A tyrosine on a β-strand lay at the heart of the site on this target, an amino acid-binding ACT domain protein from Vulcanisaeta. The binder was an antibody Fv, numbered here sequentially along each chain. All structures and outcomes were computed rather than measured, so real binding may differ.

Target sequence: MSTGANFLRMIEDMQRLFTKLYDLAMTIQGGVFIIHVAIPNEPGTLGRVLTTIEAATGLNLLLAYAYGWPGEAIGYALLVYPAGNSDEMGKKLVEASKSAGAIILGAYKIENKML

Starting design: VH: EVQLVESGGGLVQPGGSLRLSCAASGFNFSLQTMNWVRQAPGKGLEWVGEILSIFADYTTHYAESVKGRFTISRDDSKNSLYLQMNSLKTEDTAVYYCARTQFFMDLLDEDEKDKNPWGQGTTVTVSS VL: DIVMTQTPLSLSVTPGQPASISCKSSQSLQNSNGNTYLNWVLQKPGQSPQRLIYEVSNRASGVPDRFSGSGSGTDFTLKISRVEAEDVGVYYCMQDLARLTFGQGTKLEIK

Folding the sequences together gives this model.
């Protein structure tokens, strides 16, 4: 299954949140990065991932939506960061997420092109 | 590999109707804006219209020359784009192409930007 | 709409010689993300259009090194360092910052 198909599935599950993400992407200069990750469903894990990403990239988190069920080994998160003027920062974000122990389910840049 | 395959063209009389299809593969179809572009015999490329993704609630926009007569639609489950053409005029005679406008850039697919081919097009001839 | 203006509209070039095509847009094609959404497309006789250059200067896969793009803001140039017989066709600049618009086309012929 392609990375885009995983993202489409996330969108279908989170339709209202996705509309708000679109509005955010169109407001933020340079658009946004969206990273969809799987992480161990254990206390403190998301916090360590977020701290690791910030340390490696310097990007301010715009939105984090974490979901999962108690008792399941895997939790999930959708993390949104400002994209700025550099596509290379997106690659840095992906690598920082991996080094923090997250499994990348999808990674995207939403551009705020003139419409 | 990105592919766009247009179909549904043919000969039709003025005032008639025709429906074109575009089958897409090799990219995240549902995430992108899709376009129809046409080329009349001996002329340049002309934008016909667009349909945005589900992110923009499938909003459509049309060139003034076709507004009210043409309707663009899409079926994301079939990776398909459609152009319904009504009240056809001889001026609509052209080769019709579909094209994507990349709105979501997949950070995990480094080659996606390099692969944006045009299809062969489908020919619409409107004459008596 | 963003208006794209190409010059010249026609070129006749001796094989092995360079060619240059200018494209001007009615407004900047640079987005706030720093990317510039200017593309070059070639349509060879009897064929569908094919992409040559995206984002001003990036050659699409399979495009020979003799093709290069440059420019910024509203002024862009496609250069062919040594024209070959297979390069004949109509060249279009195209922008995808907003709804797609195309230049008028530049017909390249061999003398």
């Amino acid at each position: 299954m392609s990375t885009g198909a995983n993202f489409l599935r996330m969108i279908e599950d989170m339709q209202r949140l996705f509309t708000k993400l679109y509005d955010l992407a169109m407001t933020i200069q340079g658009g946004v990065f969206i990273i969809h990750v799987a992480i161990p469903n254990e206390p403190g894990t998301l916090g360590r991932v977020l701290t690791t990403i910030e340390a490696a990239t310097g990007l301010n988190l715009l939105l984090a939506y974490a979901y999962g069920w108690p008792g399941e080994a895997i939790g999930y998160a959708l993390l949104v960061y400002p994209a700025g003027n550099s596509d290379e920062m997106g690659k840095k974000l992906v690598e920082a997420s991996k080094s923090a122990g997250a499994i990348i389910l999808g990674a995207y840049k939403i551009e705020n092109k003139m419409l | 590999e990105v592919q766009l395959v247009e179909s549904g063209g043919g000969l039709v009389q003025p005032g008639g109707s025709l429906r074109l299809s575009c089958a897409a593969s090799g990219f995240n179809f549902s995430l992108q804006t899709m376009n129809w572009v046409r080329q009349a015999p001996g002329k340049g490329l002309e934008w016909v219209g667009e349909i945005l993704s589900i992110f923009a609630d499938y909003t459509t926009h049309y060139a003034e020359s076709v507004k009210g007569r043409f309707t663009i639609s899409r079926d994301d489950s079939k990776n398909s784009l459609y152009l319904q053409m009504n009240s056809l005029k001889t001026e609509d005679t052209a080769v019709y192409y579909c094209a994507r406008t990349q709105f979501f850039m997949d950070l995990l697919d480094e080659d996606e930007k390099d692969k944006n081919p045009w299809g062969q097009g489908t020919t619409v001839t409107v004459s008596s | 709409d963003i208006v794209m203006t190409q010059t010249p509209l026609s070129l006749s070039v001796t094989p092995g010689q360079p060619a240059s095509i200018s494209c001007k847009s009615s407004q900047s094609l640079q987005n706030s993300n720093g990317n510039t959404y200017l593309n070059w497309v070639l349509q060879k006789p009897g064929q569908s259009p094919q992409r040559l250059i995206y984002e001003v200067s990036n050659r699409a896969s399979g495009v020979p090194d003799r093709f290069s793009g440059s420019g910024s803001g509203t002024d862009f140039t496609l250069k062919i360092s040594r024209v070959e017989a297979e390069d004949v066709g109509v060249y279009y600049c195209m922008q995808d910052l907003a709804r797609l618009t195309f230049g008028q086309g530049t017909k390249l012929e061999i003398k």

That tyrosine, target Y108, touched VH F104, D106 and L107 in CDR-H3, while the backbones of VH M105 and L107 paired with target K109 and A107. CDR-H2 rested against a helix bearing target F18 and Y22, and the VL loops met the region around target G30, E111 and K113. Each design was made from the best so far, the incumbent, and compared with it.

Carrying VH F55V and VL N31Y, the binder was predicted to attach less firmly. VH F55 had rested against target F18 and Y22, while VL N31 had only grazed target N112 and K113. The variant could not be placed reliably. Valine may have been too short to reach the aromatic pair, but neither substitution was tested alone.

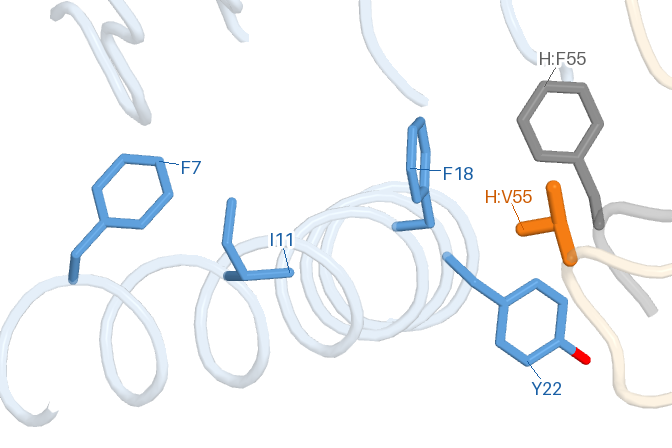
VH F55V beside target F7, I11, F18 and Y22, with the old side chain gray, the new one orange and target residues blue. Dashes in these pictures mark polar contacts in a single prediction; a bond that most other predictions lack is treated as absent in the text.

For VH L108D, the predicted outcome was a loss of affinity. The leucine had covered a nonpolar patch formed by target V94, I104 and A107. No dependable pose emerged, but a short carboxylate would plausibly cover that patch poorly and be costly to strip of water.

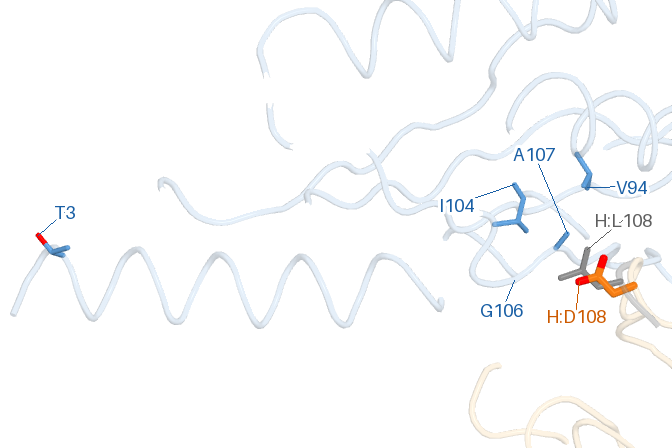
VH L108D with target T3, V94, I104, G106 and A107.

Against the target, VH S30W with VH Q102E made for a worse predicted binder. VH S30 had lacked a steady contact, and VH Q102 had hydrogen-bonded to target K113 through its backbone, which glutamate could in principle also do. With the variant's placement uncertain, the contacts did not explain the loss.

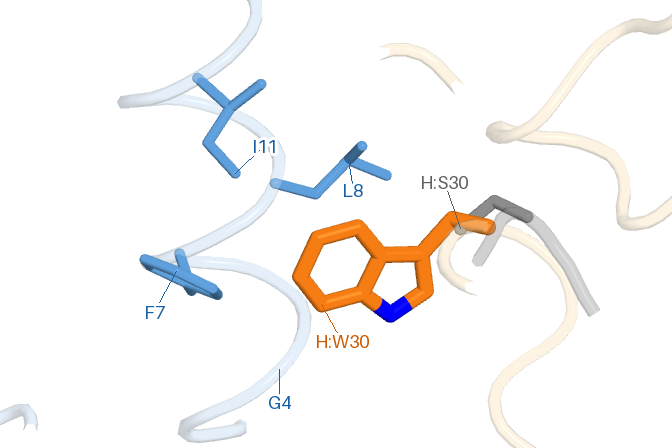
VH S30W with target G4, F7, L8 and I11.

Predicted affinity for the variant with VH L31N and VH F103L went down. VH L31 had brushed target Y108, while the ring of VH F103 had lain against target Y22, M26 and I110. Both substitutions reduced nonpolar surface, a possible cause, though there was no trustworthy pose to confirm it.

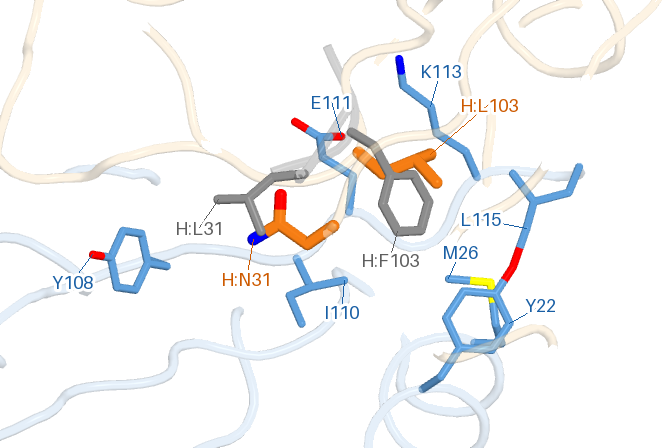
VH F103L and L31N with target Y22, M26, Y108, I110, E111, K113 and L115.

VH D106E was modelled as a probable impairment. The aspartate had sat against target Y108, and the glutamate variant found no settled pose. Since the charge was unchanged, the extra methylene may have fitted badly where CDR-H3 ran along the target strand.

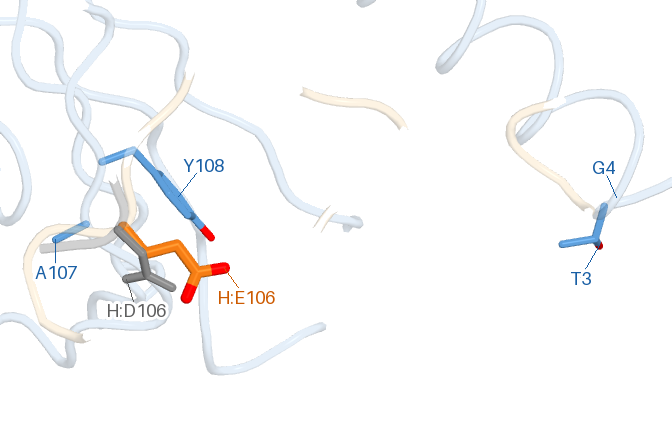
VH D106E with target T3, G4, A107 and Y108.

Tighter binding was computed for VL N33Q. In CDR-L1, the asparagine had touched target G30 and hydrogen-bonded to target E111. Glutamine stayed against target G30, reached target N85, and bonded instead to target K109 and the backbone of target G84. Elsewhere, VL S32 gained a hydrogen bond to the backbone of target L115, and VH Q102 lost its bond to target K113. The longer side chain apparently brought the same amide within reach of new partners. This design became the incumbent.

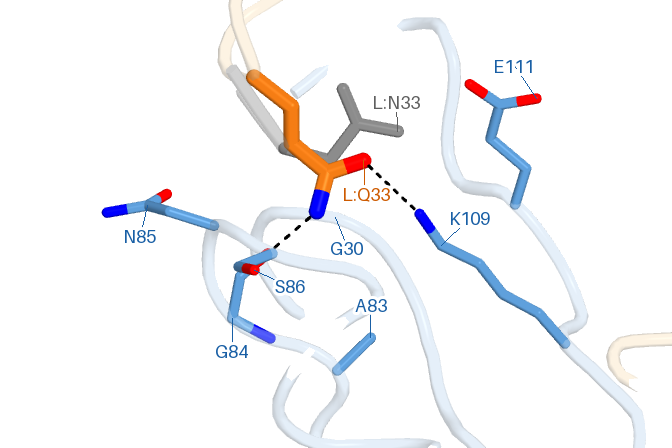
VL N33Q with target G30, G84, N85, K109 and E111.

With VL Q33G, the binder was expected to hold the target less firmly. Glycine had no side chain to replace the glutamine's contacts with target G30, G84, N85 and K109, and it may also have loosened the loop. The complex was not modelled with confidence, and glutamine stayed.

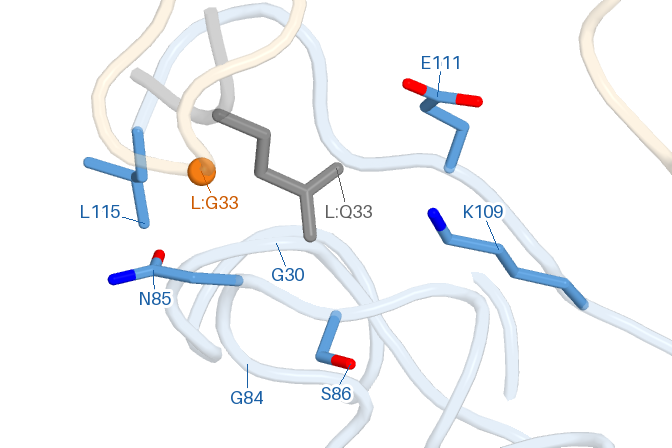
VL Q33G with target G30, G84, N85, K109 and E111.

For VH F103D with VH L108R, the prediction was a gain of affinity. Aspartate gave up the phenylalanine's packing against target Y22, M26 and I110 and its backbone bond with target E111, and only skimmed the surface. VH L108 had touched just target A107 in the incumbent, whereas arginine lay across target V94, I104 and A107 and hydrogen-bonded to the backbone of target I104. Arginine can suit such a patch because its hydrocarbon stem ends in a hydrogen-bond donor.

VH L107 also reached target V94, VH E110 met target K91, and VL N35 bonded to target E111, although VH M105 lost its packing against target K109. This comparison could not divide the credit, and both substitutions were carried forward.

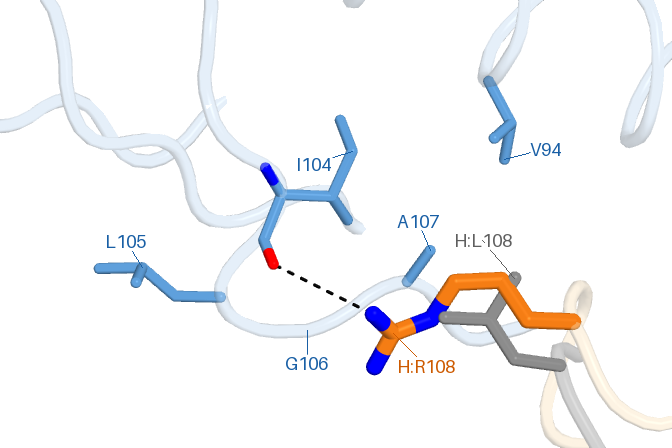
VH L108R with target V94, I104, L105, G106 and A107.

VL S32F with VL L97Q made for a far worse binder in the prediction. The serine had hydrogen-bonded to the backbone of target L115; phenylalanine, lacking a hydroxyl, leaned on target Q29 instead. Glutamine kept the leucine's contact with target K113 and added a bond to its backbone. The pose shifted, however, and the contacts of VH E110 with target K91 and VL N35 with target E111 disappeared. Either substitution could have caused the shift.

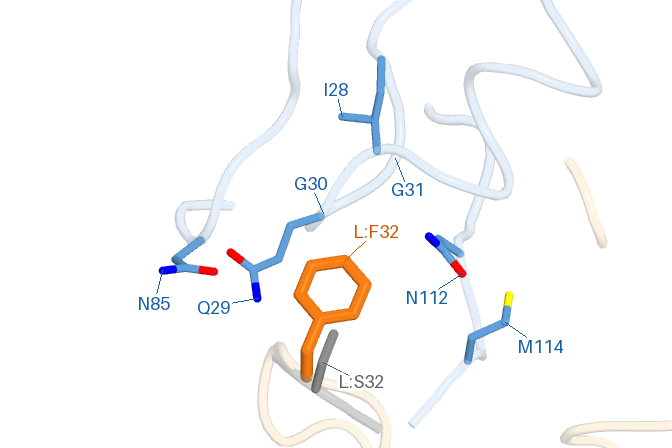
VL S32F with target I28, Q29, G30, G31, N85, N112 and M114.

With VH R108N and VL D96E, predicted affinity fell steeply. Asparagine scarcely reached target I104 and A107, losing the arginine's packing and backbone bond, and VH L107 and E110 came away from target V94 and K91. The glutamate in CDR-L3 preserved the bond from its own backbone to target K113. The contacts therefore suggested the shortened VH side chain as the cause, without proving it.

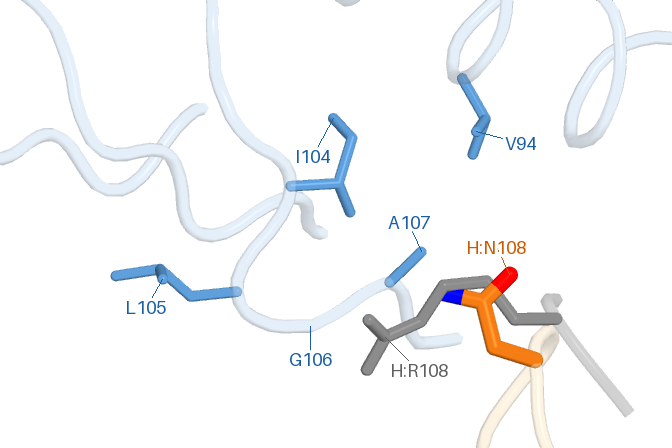
VH R108N with target V94, I104, L105, G106 and A107.

VH D103L was a probable impairment, according to the prediction. Where aspartate had made only glancing contact, leucine packed against target Y22 and paired its backbone with target E111, and VL D96 gained a salt bridge with target K113. Yet VH R108, VH E110 and VL N35 lost their contacts with target V94, K91 and E111, respectively. Losses elsewhere may have outweighed the local gain.

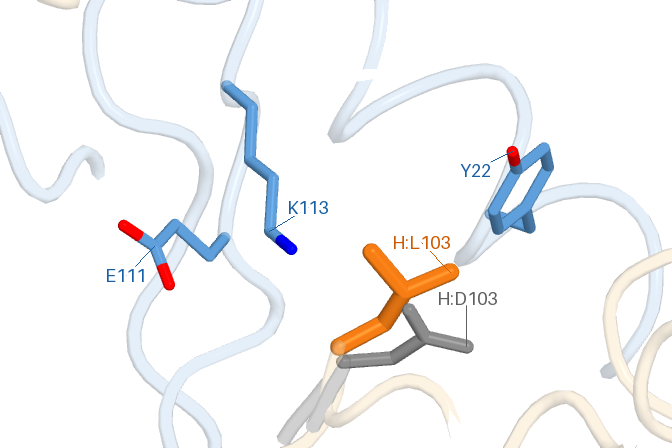
VH D103L with target Y22, E111 and K113.

Much weaker binding was computed for VH R108L. Restoring leucine while keeping VH D103 left no credible pose, showing that the incumbent depended on its arginine. Leucine could offer nonpolar surface to target V94, I104 and A107, but its side chain could not bond to the backbone of target I104, a likely reason for the difference.

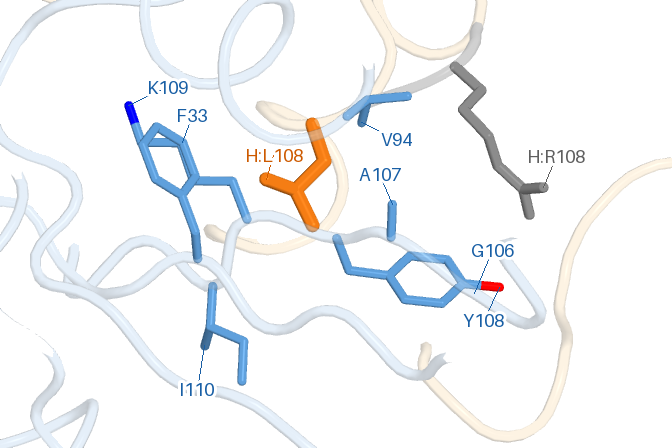
VH R108L, laid onto the earlier design's pose, with target F33, V94, G106, A107, Y108, K109 and I110.

Bearing VH D106N and VH R108F, the binder was predicted to attach far less firmly. Asparagine still lay against target Y108, and phenylalanine still covered target V94, I104 and A107. The bond to the backbone of target I104 was gone, however, and among other rearrangements VH L107 and E110 left target V94 and K91. Covering the patch seemed insufficient, although removing the charge at VH 106 may also have mattered.

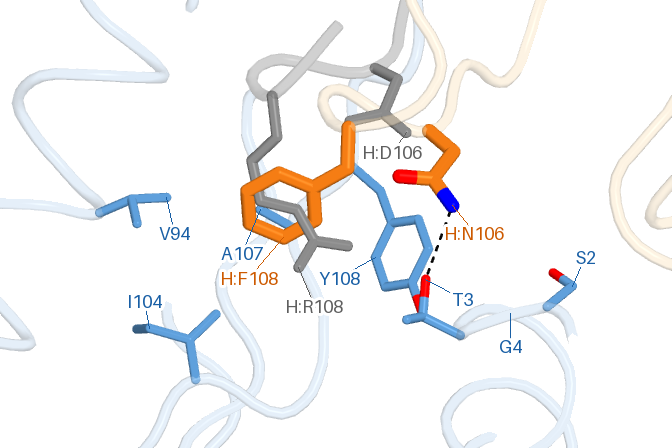
VH R108F and D106N with target S2, T3, G4, V94, I104, A107 and Y108.

For VH F55H with VL Q33H, the predicted outcome was a large loss of affinity. In the incumbent, VH F55 had touched target F18, and VL Q33 had nestled against target Q29, G30 and N85. Histidine is more polar than phenylalanine and less flexible than glutamine, so either site could have suffered. The pose was too uncertain to say which.

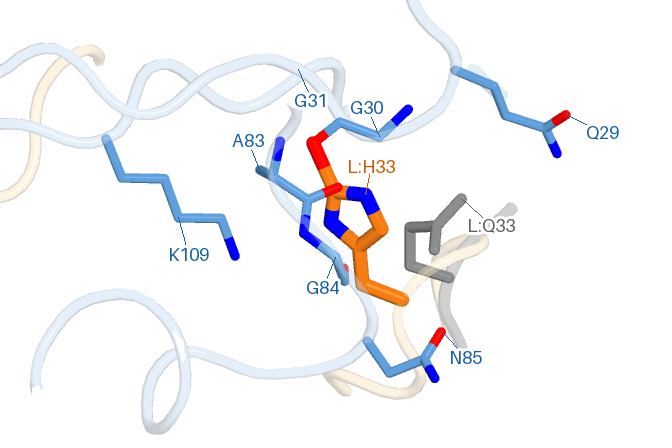
VL Q33H with target Q29, G30, G84, N85 and K109.

VH D103K made for a far worse modelled binder. Aspartate had lightly brushed target K109, I110 and E111. Lysine formed a backbone bond with target E111, and VL D96 gained a salt bridge with target K113, so the contacts did not account for the result. Reversing the charge near the target's lysines may have been unfavorable.

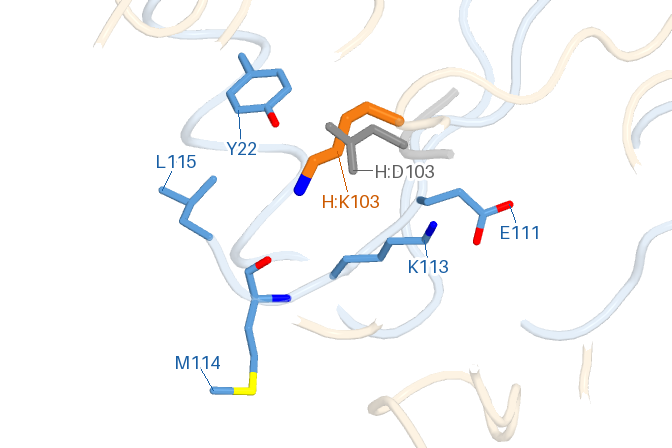
VH D103K with target Y22, E111, K113, M114 and L115.

Predicted affinity for the variant with VH D103F and VL D96N dropped sharply. Phenylalanine had fitted at VH 103 in earlier incumbents, yet this design could not be positioned reliably. VL D96 had bonded to target K113 through its backbone, and its charge might also have favored that lysine, but the two effects could not be separated.

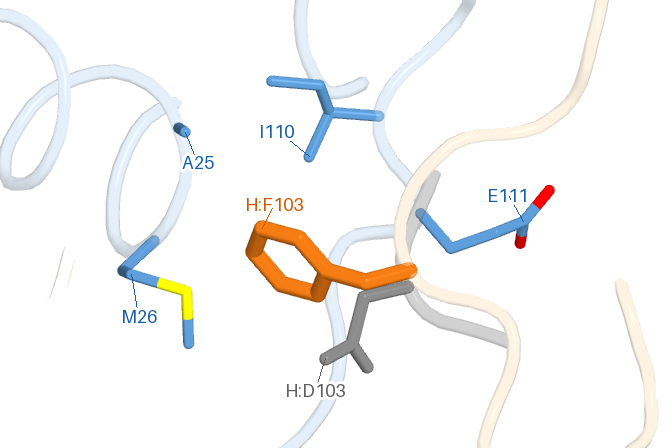
VH D103F with target A25, M26, I110 and E111.

VH D103L with VH M105K was computed to be a probable improvement. Leucine replaced the aspartate's faint contacts with packing against target Y22. Lysine kept the methionine's backbone pairing with target K109 and added a salt bridge to target D87, while VH L107, VH E110 and VL N35 lost contacts with target V94, K91 and E111. Because VH D103L alone had ranked worse, the gain in this setting belonged to VH M105K, plausibly through the salt bridge. Both substitutions were kept.

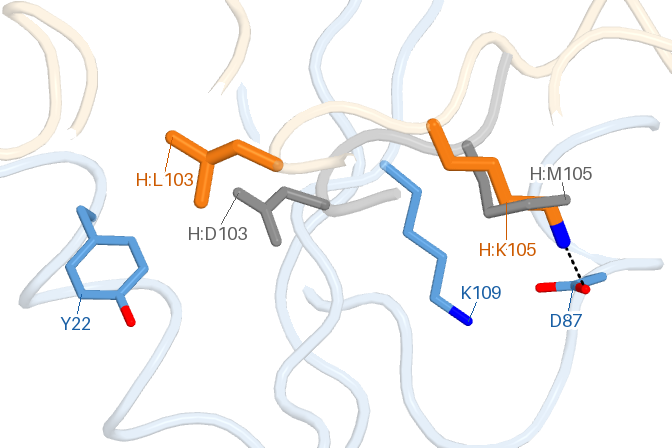
VH M105K and D103L with target Y22, D87 and K109.

That design was the best overall, ranking far above the start with a confidently predicted interface. It differed from the start by VH F103L, VH M105K, VH L108R and VL N33Q.

Final design: VH: EVQLVESGGGLVQPGGSLRLSCAASGFNFSLQTMNWVRQAPGKGLEWVGEILSIFADYTTHYAESVKGRFTISRDDSKNSLYLQMNSLKTEDTAVYYCARTQLFKDLRDEDEKDKNPWGQGTTVTVSS VL: DIVMTQTPLSLSVTPGQPASISCKSSQSLQNSQGNTYLNWVLQKPGQSPQRLIYEVSNRASGVPDRFSGSGSGTDFTLKISRVEAEDVGVYYCMQDLARLTFGQGTKLEIK

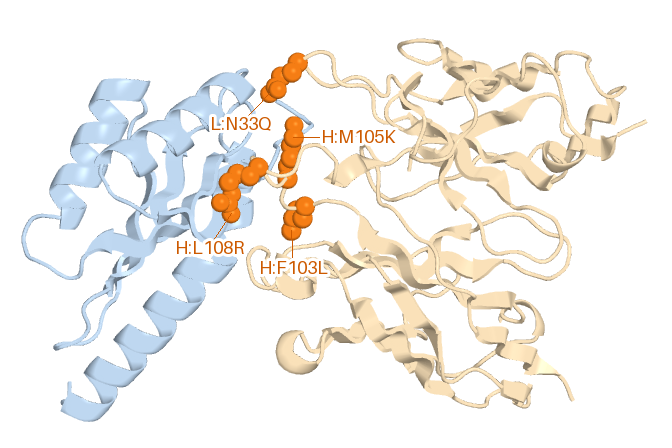
The whole final complex, with the target pale blue, the binder pale orange and the side chains that differ from the start as orange spheres.

The predictions favored a CDR-H3 that paired its backbone with target A107 and K109 and set the hydrophobic VH F104 and L107 around target Y108, though neither residue was varied. Along that loop they favored long, positive side chains with specific partners: lysine at VH 105 for target D87, and arginine at VH 108 to combine packing with a bond to the backbone of target I104. At VL 33, glutamine outranked asparagine and glycine, apparently by reaching target G84 and N85. At VH 106, aspartate outranked glutamate.

VH 103 was less clear: aspartate beat leucine in a direct comparison, yet leucine served in the best design, while lysine was a choice to avoid. The predictions also argued against replacing VH R108 with a short or purely hydrophobic side chain. On the weaker evidence of paired substitutions, they favored keeping phenylalanine at VH 55 against the target helix, a small hydroxyl at VL 32 for the backbone of target L115, and aspartate at VL 96 beside target K113.